User: I have a starting nanobody and its target, an AbiEii/AbiGii toxin family nucleotidyl transferase from Planctomycetota.

Target: MEGNDRTRCAPPAARKPDVIDPLAQRILDRLSKHAEAGQIVLGGYFAMQHYLEYRNTHDIDAWWRTRADAATEAVIREAMTGVAAEEGLEFRERRFGETLSFELRRAGRRCFSFQIAVRSVELEPPTASAWPPIQIETLQDNLGAKMNALVDRGAPRDFTDVMHVVKAGLADTARCWELWSRKNPGQPVSAARDKVLHHLAELASRRPVDSIADPSERQRARDTREWYRLEFLRAGE

Starting design: QVQLVESGGGLVQPGRSLRLSCAASGYTFDILRMAWYRQAPGKQRELVASILIDGSTNYADSVKGRFTISRDNGKNTVYLQMNSLKPEDTAVYYCNVGRPGYWGQGTQVTVSS

Here is the predicted structure of the unmutated complex.
């Protein structure tokens, strides 16, 4: 039978997604005209969709290549305000410590965001994005960051993002925990697994599967929670 | 392993319609992104339309307003409704799921008088 799985043993290179928020595309096009954009490394789900595309996103999450840079901040602000003006959108900027968040809003409701933060651990050098000089994190760094979100936050999308990477064959459970460990040196994996178990229990309490009205959403939630309990969190029995 | 079977291709006159279907079988977890590509003789394979499990779509400019992609998640099937067909739509049409993904064998669409 066809050996597609064998030909995918090597880590995949980033590939531009089929479905990109038009605002994201326009902002990235504007940023790419500036050399300062070389300080921007695409991360979060926007980066993940370059390796495995399963949902759209209206956010760009990014990392500073080395450190926060005022010239680059100004370039990002200019791109965001320019698109806001063209689209008749409200612009809002927020700073939370070393994290800078830019939002585009319509009638008081956020429709797009660009967030950039300082990265604490980088496993591999980033590669070129579809919008040079903007860079993109590797799958390994992306998955490590997704594991951090799963452990620290445990939102429904954190669960589905990691699960889809594993089910697509892009990493196995052991690899996910190895990447988490490399992102969190000196922290025990067992404690991190306990945090994910806690998040799973909290989700079951706050949103029982049977309370989900849409049958398709309900089945996906059931499958996701069952997979975590029986497959992902069972490692090391 | 995922198997994809395209159907619905054929020979039609300009201005007519065809509906392509692609059924996925085998490895059945989450057909997350489904897409149609096409390749005309001597040309590179190009994206025609894509649809994500959340219903978000993308279309090539050359087919916007004429082609509609849709999916039935219960049947793991993606469709391409092709209206107002033109000779330049002549190509082998390929179903693609996932990324890096699985490909079907292709179905020929020929638009000529």
């Amino acid at each position: 039978m066809e050996g597609n799985d064998r030909t995918r043993c090597a880590p995949p290179a980033a590939r531009k997604p089929d479905v990109i928020d038009p605002l994201a595309q326009r902002i990235l096009d504007r940023l790419s005209k500036h050399a300062e954009a070389g300080q921007i490394v695409l991360g979060g789900y926007f980066a993940m969709q370059h390796y495995l595309e399963y949902r759209n996103t209206h956010d760009i999450d990014a990392w500073w290549r080395t450190r926060a840079d005022a010239a680059t901040e100004a370039v990002i602000r200019e791109a965001m305000t320019g698109v806001a003006a063209e689209e008749g959108l409200e612009f809002r900027e927020r700073r939370f410590g070393e994290t800078l968040s830019f939002e585009l809003r319509r009638a008081g409701r956020r429709c797009f965001s660009f967030q950039i933060a300082v990265r604490s651990v980088e496993l591999e050098p980033p590669t070129a994005s579809a919008w040079p000089p903007i860079q993109i994190e590797t799958l390994q760094d992306n998955l490590g960051a997704k594991m951090n979100a799963l452990v620290d936050r445990g939102a429904p999308r954190d669960f589905t993002d990691v699960m889809h990477v594993v089910k697509a064959g892009l990493a196995d459970t052991a690899r996910c925990w190895e990447l988490w460990s490399r992102k969190n040196p000196g922290q025990p994996v067992s404690a991190a697994r306990d945090k994910v178990l806690h998040h799973l229990a909290e989700l079951a309490s706050r949103r029982p599967v049977d309370s989900i009205a849409d049958p398709s959403e309900r089945q996906r939630a059931r499958d996701t929670r069952e997979w975590y309990r029986l497959e992902f969190l069972r490692a090391g029995e | 392993q995922v198997q994809l079977v395209e159907s619905g291709g054929g020979l039609v006159q300009p201005g007519r319609s065809l509906r392509l279907s692609c059924a996925a079988s085998g490895y059945t977890f989450d057909i997350l992104r489904m897409a149609w590509y096409r390749q005309a003789p001597g040309k590179q394979r190009e994206l025609v339309a894509s649809i994500l499990i959340d219903g978000s779509t993308n279309y090539a400019d050359s087919v916007k307003g004429r082609f509609t992609i849709s999916r039935d998640n219960g049947k793991n099937t993606v469709y391409l409704q092709m209206n107002s067909l033109k000779p330049e739509d002549t190509a082998v049409y390929y179903c693609n799921v996932g990324r890096p993904g699985y490909w079907g064998q292709g179905t020929q669409v020929t638009v000529s008088s």

How does this binder sit on the target?

Expert: Numbering each chain sequentially, without an antibody scheme, the binder covers two loop stretches, around target Asp18 and target Tyr54. In CDR2, binder Leu52 lies against target Val19 and Glu53 through Asn56, binder Ile53 rests on target Tyr54, and binder Asp54 hydrogen bonds to the backbone of target Asn56. Binder Leu32 in CDR1 meets target Tyr54 and His164. Binder Arg33 and Arg99 form salt bridges with target Asp18, which also contacts binder Leu47, Ser50 and Asn58.

All structures and binding effects here are computed estimates that no experiment has tested. Each step edits the template, meaning the best design so far.

User: What does A35H do?

Expert: It is predicted to be very harmful. Binder Ala35 in CDR1 only grazes target Asp18, and with histidine there the binder cannot be placed reliably. The ring may need more room than this position offers.

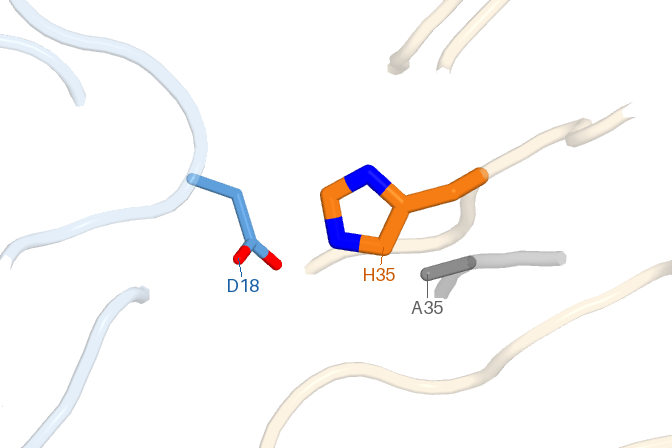
A35H is shown by target Asp18, with the old side chain gray, the new one orange and target residues blue. Each close-up shows one of several predicted models, with close polar atoms joined by dashes; some don't hold up in repeat predictions, and the text doesn't count them.

User: How about S56R/P100R?

Expert: The pair is expected to reduce affinity sharply. In the template, binder Ser56 in CDR2 brushes target Val19 and Asn56, while binder Pro100 in CDR3 brushes target Arg15 and Tyr51. The variant has no dependable pose. Added bulk or positive charge could be responsible, but neither edit can be singled out.

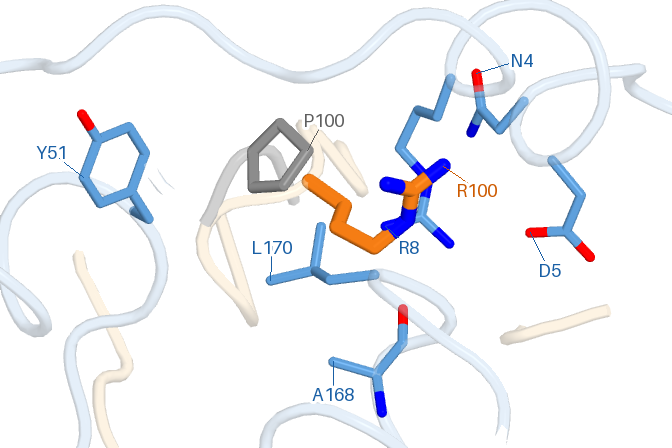
P100R is overlaid on the earlier design's pose, near target Arg8, Tyr51, Ala168 and Leu170.

User: And D30Q/S56T?

Expert: Together they are predicted to be very harmful. Binder Asp30 in CDR1 has only a glancing contact with target His164, and binder Ser56 is similarly peripheral. Those light contacts do not explain why the variant lacks a convincing binding arrangement.

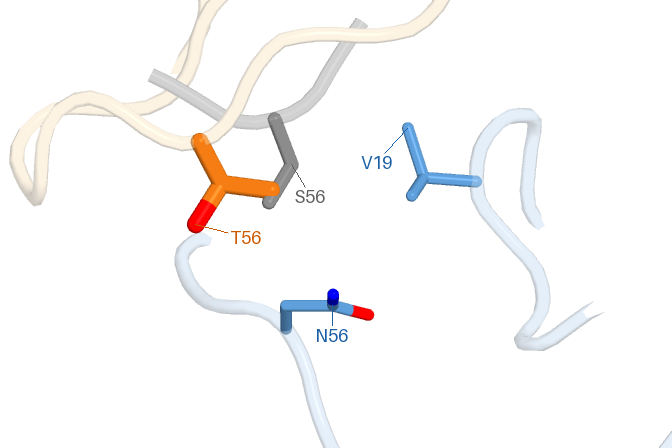
S56T is shown beside target Val19 and Asn56.

User: What happens with D54Q?

Expert: This edit is expected to reduce affinity, so the starting design remains the template. Binder Asp54 hydrogen bonds to the backbone of target Asn56. Glutamine is longer and neutral, which may spoil that fit, though its placement is too uncertain to describe new contacts.

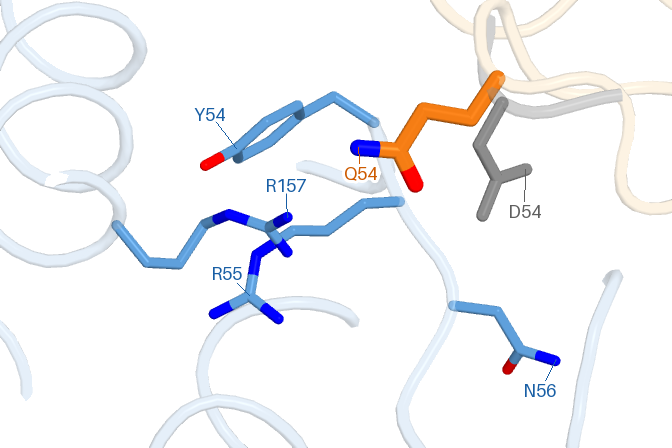
D54Q appears with target Tyr54, Arg55, Asn56 and Arg157.

User: What about I53L/P100G?

Expert: This pair is predicted to be helpful, and both edits enter the template. Where binder Ile53 rests against target Tyr54, Leu53 makes a backbone-to-backbone hydrogen bond with it and leans on target Arg220 in a helix. Binder Asp54 gains its own backbone bond to target Tyr54. Binder Gly100 still grazes target Arg15 but loses proline's light touch on target Tyr51.

Leucine branches farther from the main chain than isoleucine, which may let the two backbones pair more closely. Glycine could also relax CDR3, so the credit belongs to the pair.

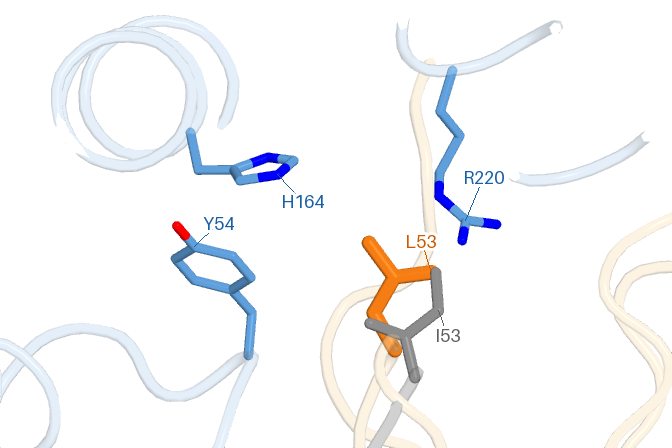
I53L is shown among target Tyr54, His164 and Arg220.

User: How does D54N fare on that template?

Expert: It is expected to reduce affinity greatly. Binder Asp54 now bonds to the backbones of target Tyr54 and Asn56 and lies against target Arg55, whereas the asparagine variant has no trustworthy pose. Asparagine is nearly the same size, which suggests that aspartate's negative charge or its two accepting oxygens matter.

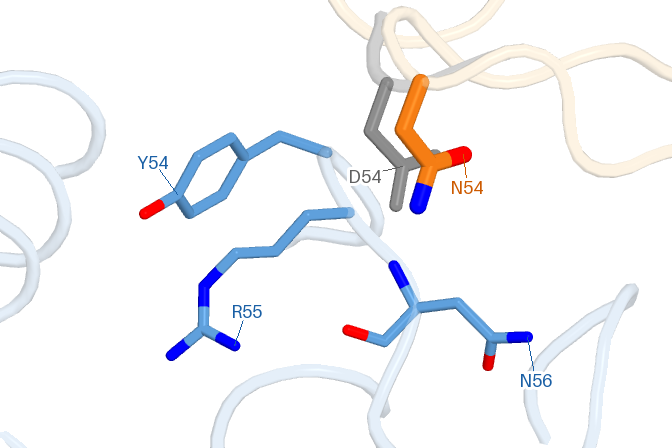
D54N is drawn with target Tyr54, Arg55 and Asn56.

User: What does L53F do?

Expert: Phenylalanine here is predicted to be very harmful. It keeps leucine's contact with target Arg220, but binder residues 53 and 54 both lose their backbone hydrogen bonds to target Tyr54. The larger ring plausibly holds the two main chains apart.

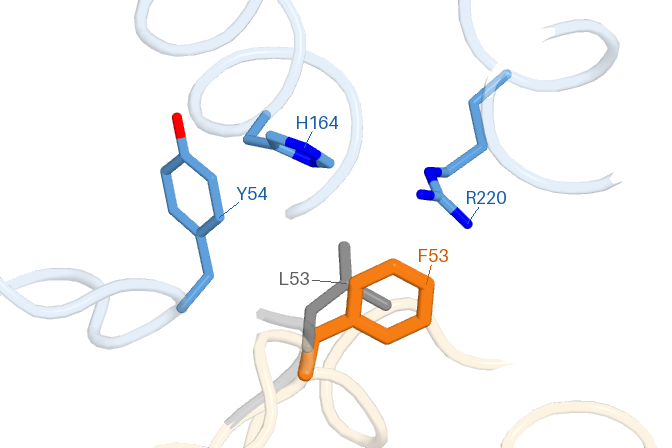
L53F appears beside target Tyr54, His164 and Arg220.

User: And D54T?

Expert: That step is predicted to be harmful. Binder Thr54 still lies against target Arg55, but lacks aspartate's hydrogen bonds to the backbones of target Tyr54 and Asn56. A neutral side chain branching close to the main chain seems unable to support the same bonding geometry.

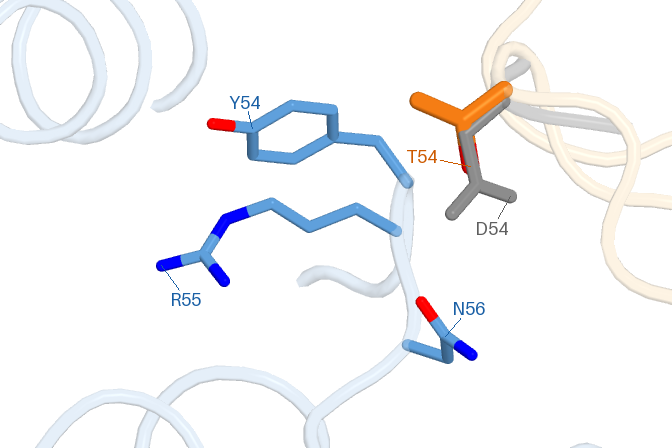
D54T is shown with target Tyr54, Arg55 and Asn56.

User: What comes of R33I?

Expert: It is predicted to be harmless, with no clear gain, so the template keeps arginine. Binder Arg33 in CDR1 forms a salt bridge with target Asp18 but also sits near the positive charge of target Arg15. Ile33 simply rests on that aspartate, while binder Arg99 gains hydrogen bonds to target Arg15 and the backbone of target Lys16. These bonds and the relief from repulsion may offset the lost salt bridge.

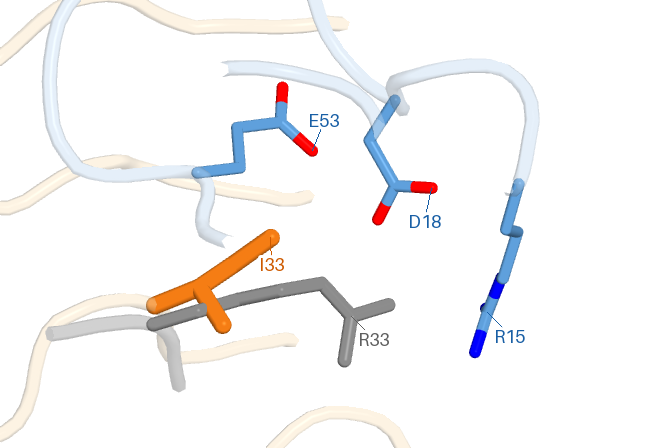
R33I is drawn near target Arg15, Asp18 and Glu53.

User: How about S50Y/D54M?

Expert: The combination is expected to reduce affinity severely. It replaces binder Ser50, which hydrogen bonds to target Asp18, and binder Asp54, which engages target Tyr54 through Asn56. No reliable complex emerges. Tyrosine may crowd the first site, and methionine lacks a carboxylate for the second, but their effects cannot be separated.

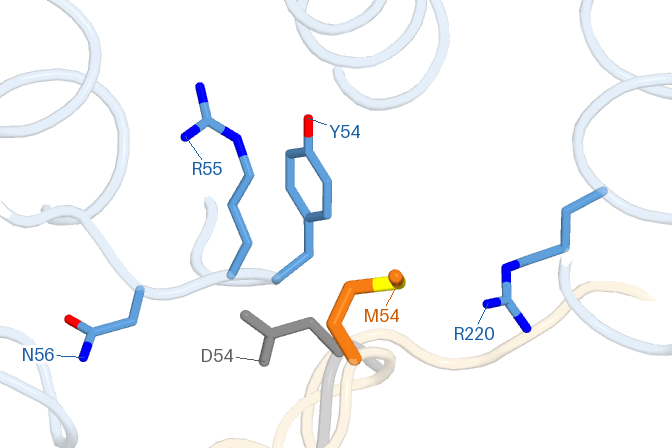
D54M is overlaid on the earlier design's pose, with target Tyr54, Arg55, Asn56 and Arg220.

User: What about L32F/L53V?

Expert: These edits are predicted to be very harmful together. Binder Leu32 nestles against target Leu52, Tyr54 and His164, whereas Phe32 meets target Ala168 instead. Binder Val53 touches target Tyr54 and keeps the backbone bond to it, but gives up target Arg220, and binder Asp54 loses its bond to that tyrosine.

Binder Ile31 picks up target His164 and Lys167, and binder Leu52 picks up target Asn56. The interface appears to shift, with the new contacts failing to repay the losses.

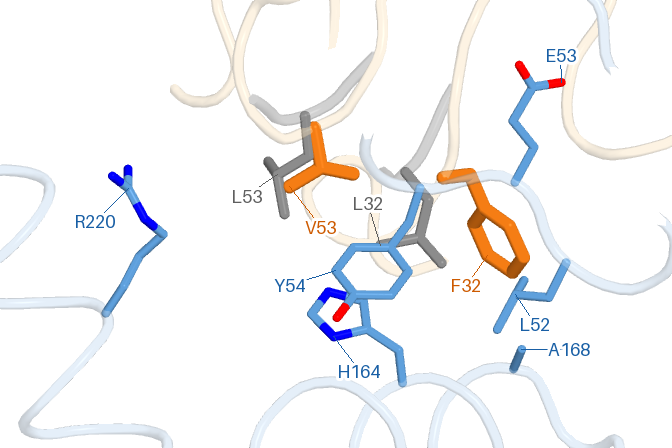
L32F/L53V is shown with target Leu52, Glu53, Tyr54, His164, Ala168 and Arg220.

User: And L32F/S56T?

Expert: This pairing is expected to reduce affinity substantially. It alters binder Leu32's contact with the patch around target Tyr54 and enlarges binder Ser56 beside target Val19 and Asn56, leaving the pose unresolved. Phenylalanine may be too bulky for the patch, though this step does not isolate it.

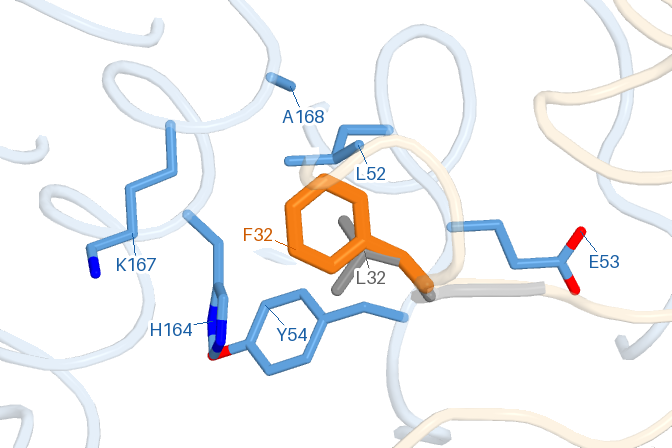
L32F appears among target Leu52, Tyr54, His164, Lys167 and Ala168.

User: What does S56T/Y102F do?

Expert: It is predicted to be very harmful. Binder Thr56 presses more fully than serine on target Val19 and Asn56, but binder Ser50 and Asn58 lose their packing against target Asp18. Binder residue 102 in CDR3 has no consistent target contact in either form. Threonine's extra methyl might displace CDR2, although an indirect effect of Y102F remains possible.

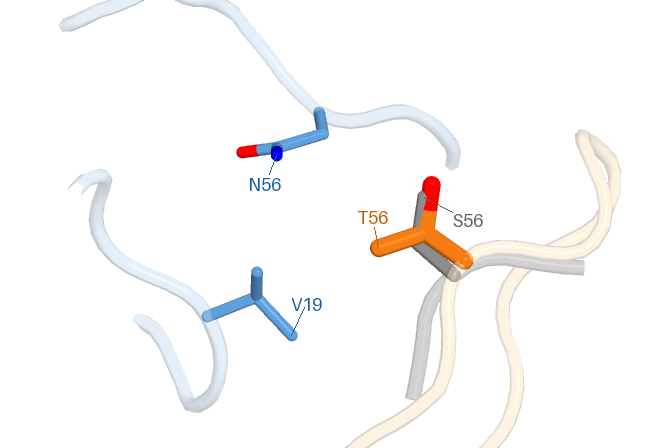
S56T is drawn next to target Val19 and Asn56.

User: How does R33N fare?

Expert: Asparagine there is expected to reduce affinity. Binder Asn33 trades the salt bridge to target Asp18 for a hydrogen bond, and binder Ser50 loses its own hydrogen bond to that aspartate. Binder Arg99 gains bonds to the backbones of target Lys16 and Gln49 and a salt bridge with target Glu53. Since isoleucine is tolerated at binder position 33, lost charge alone is an unlikely cause, and disturbing binder Ser50 may matter more.

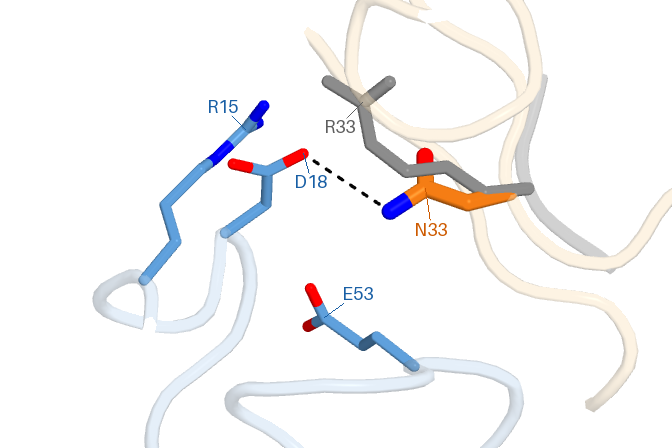
R33N is shown near target Arg15, Asp18 and Glu53.

User: What happens with N58G?

Expert: It is expected to enhance affinity, and it joins the template. Binder Asn58 in CDR2 hydrogen bonds to the backbone of target Asp18 and lies against that residue and target Val19, while Gly58 only skims them. These reduced contacts do not explain the gain. Glycine may relieve crowding or backbone strain.

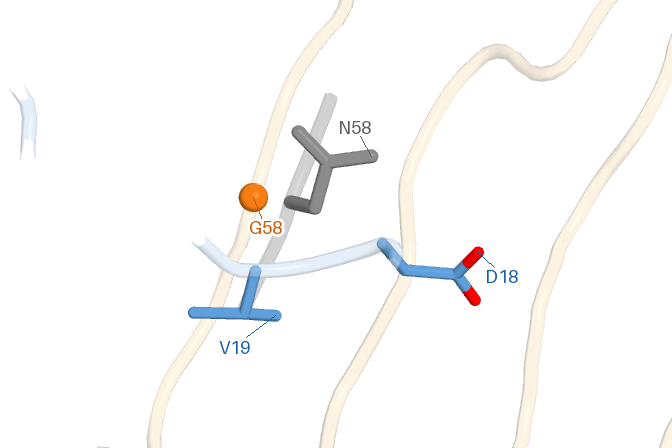
N58G appears beside target Asp18 and Val19.

User: What about L53V by itself?

Expert: Alone, it is predicted to be harmful. Binder Val53 rests on target Tyr54, but the backbone bonds from binder residues 53 and 54 to that tyrosine disappear. Valine branches near the main chain, like the original isoleucine, supporting the idea that leucine's shape suits the backbone pairing.

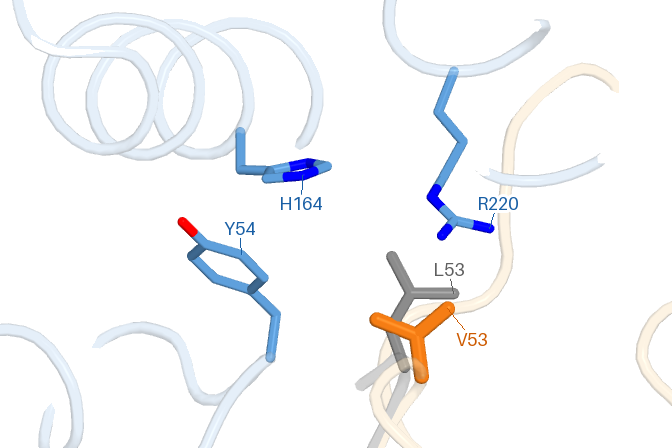
L53V is drawn with target Tyr54, His164 and Arg220.

User: And L52I?

Expert: This edit is expected to reduce affinity sharply. Binder Leu52 bridges both target loops, touching target Val19, Glu53, Tyr54 and Arg55, and the isoleucine variant cannot be positioned with confidence. The two side chains are hydrophobic isomers, so shape probably decides the fit.

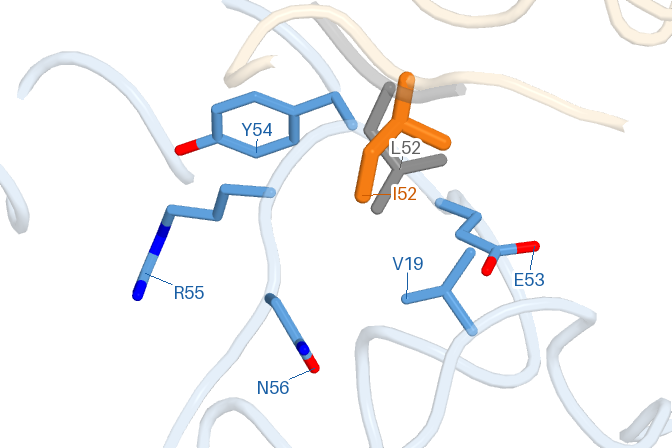
L52I is shown among target Val19, Glu53, Tyr54, Arg55 and Asn56.

User: Which design is best overall?

Expert: The template carrying I53L/N58G/P100G is best. Together these edits are expected to enhance affinity greatly over the start, though confidence in the modeled interface is only moderate.

Final design: QVQLVESGGGLVQPGRSLRLSCAASGYTFDILRMAWYRQAPGKQRELVASILLDGSTGYADSVKGRFTISRDNGKNTVYLQMNSLKPEDTAVYYCNVGRGGYWGQGTQVTVSS

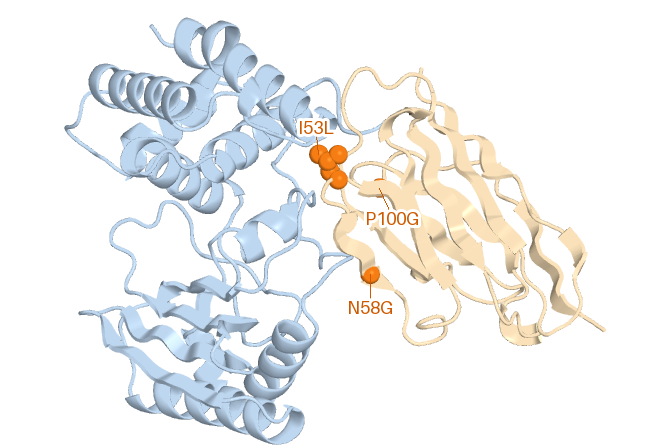
The final complex shows the target in pale blue and the binder in pale orange, with I53L/N58G/P100G marked as orange spheres.

User: What does this target want from a binder?

Expert: The predictions favor a CDR2 that pairs its backbone with target Tyr54. That means binder Leu52 spanning the two loops, Leu53 allowing the backbone bonds, and Asp54 offering a short acidic side chain beside target Arg55 and Asn56. Binder Leu32 adds hydrophobic contact with target Leu52, Tyr54 and His164.

Around target Asp18, the favored design uses binder Leu47 for packing and Ser50 for a hydrogen bond, while binder Arg99 bonds to nearby target Arg15. Binder position 33 accepts arginine or isoleucine better than asparagine. Glycine is favored at binder position 58, and at 100 in combination with Leu53.

On the binder, the predictions argue against histidine at 35, isoleucine at 52, valine or phenylalanine at 53, and neutral replacements at 54. Phenylalanine at 32, tyrosine at 50 and larger residues at 56 are suspect, though seen only in paired edits. Above all, they favor preserving the shape and chemistry of binder positions 52 to 54, where even conservative edits are predicted to be harmful.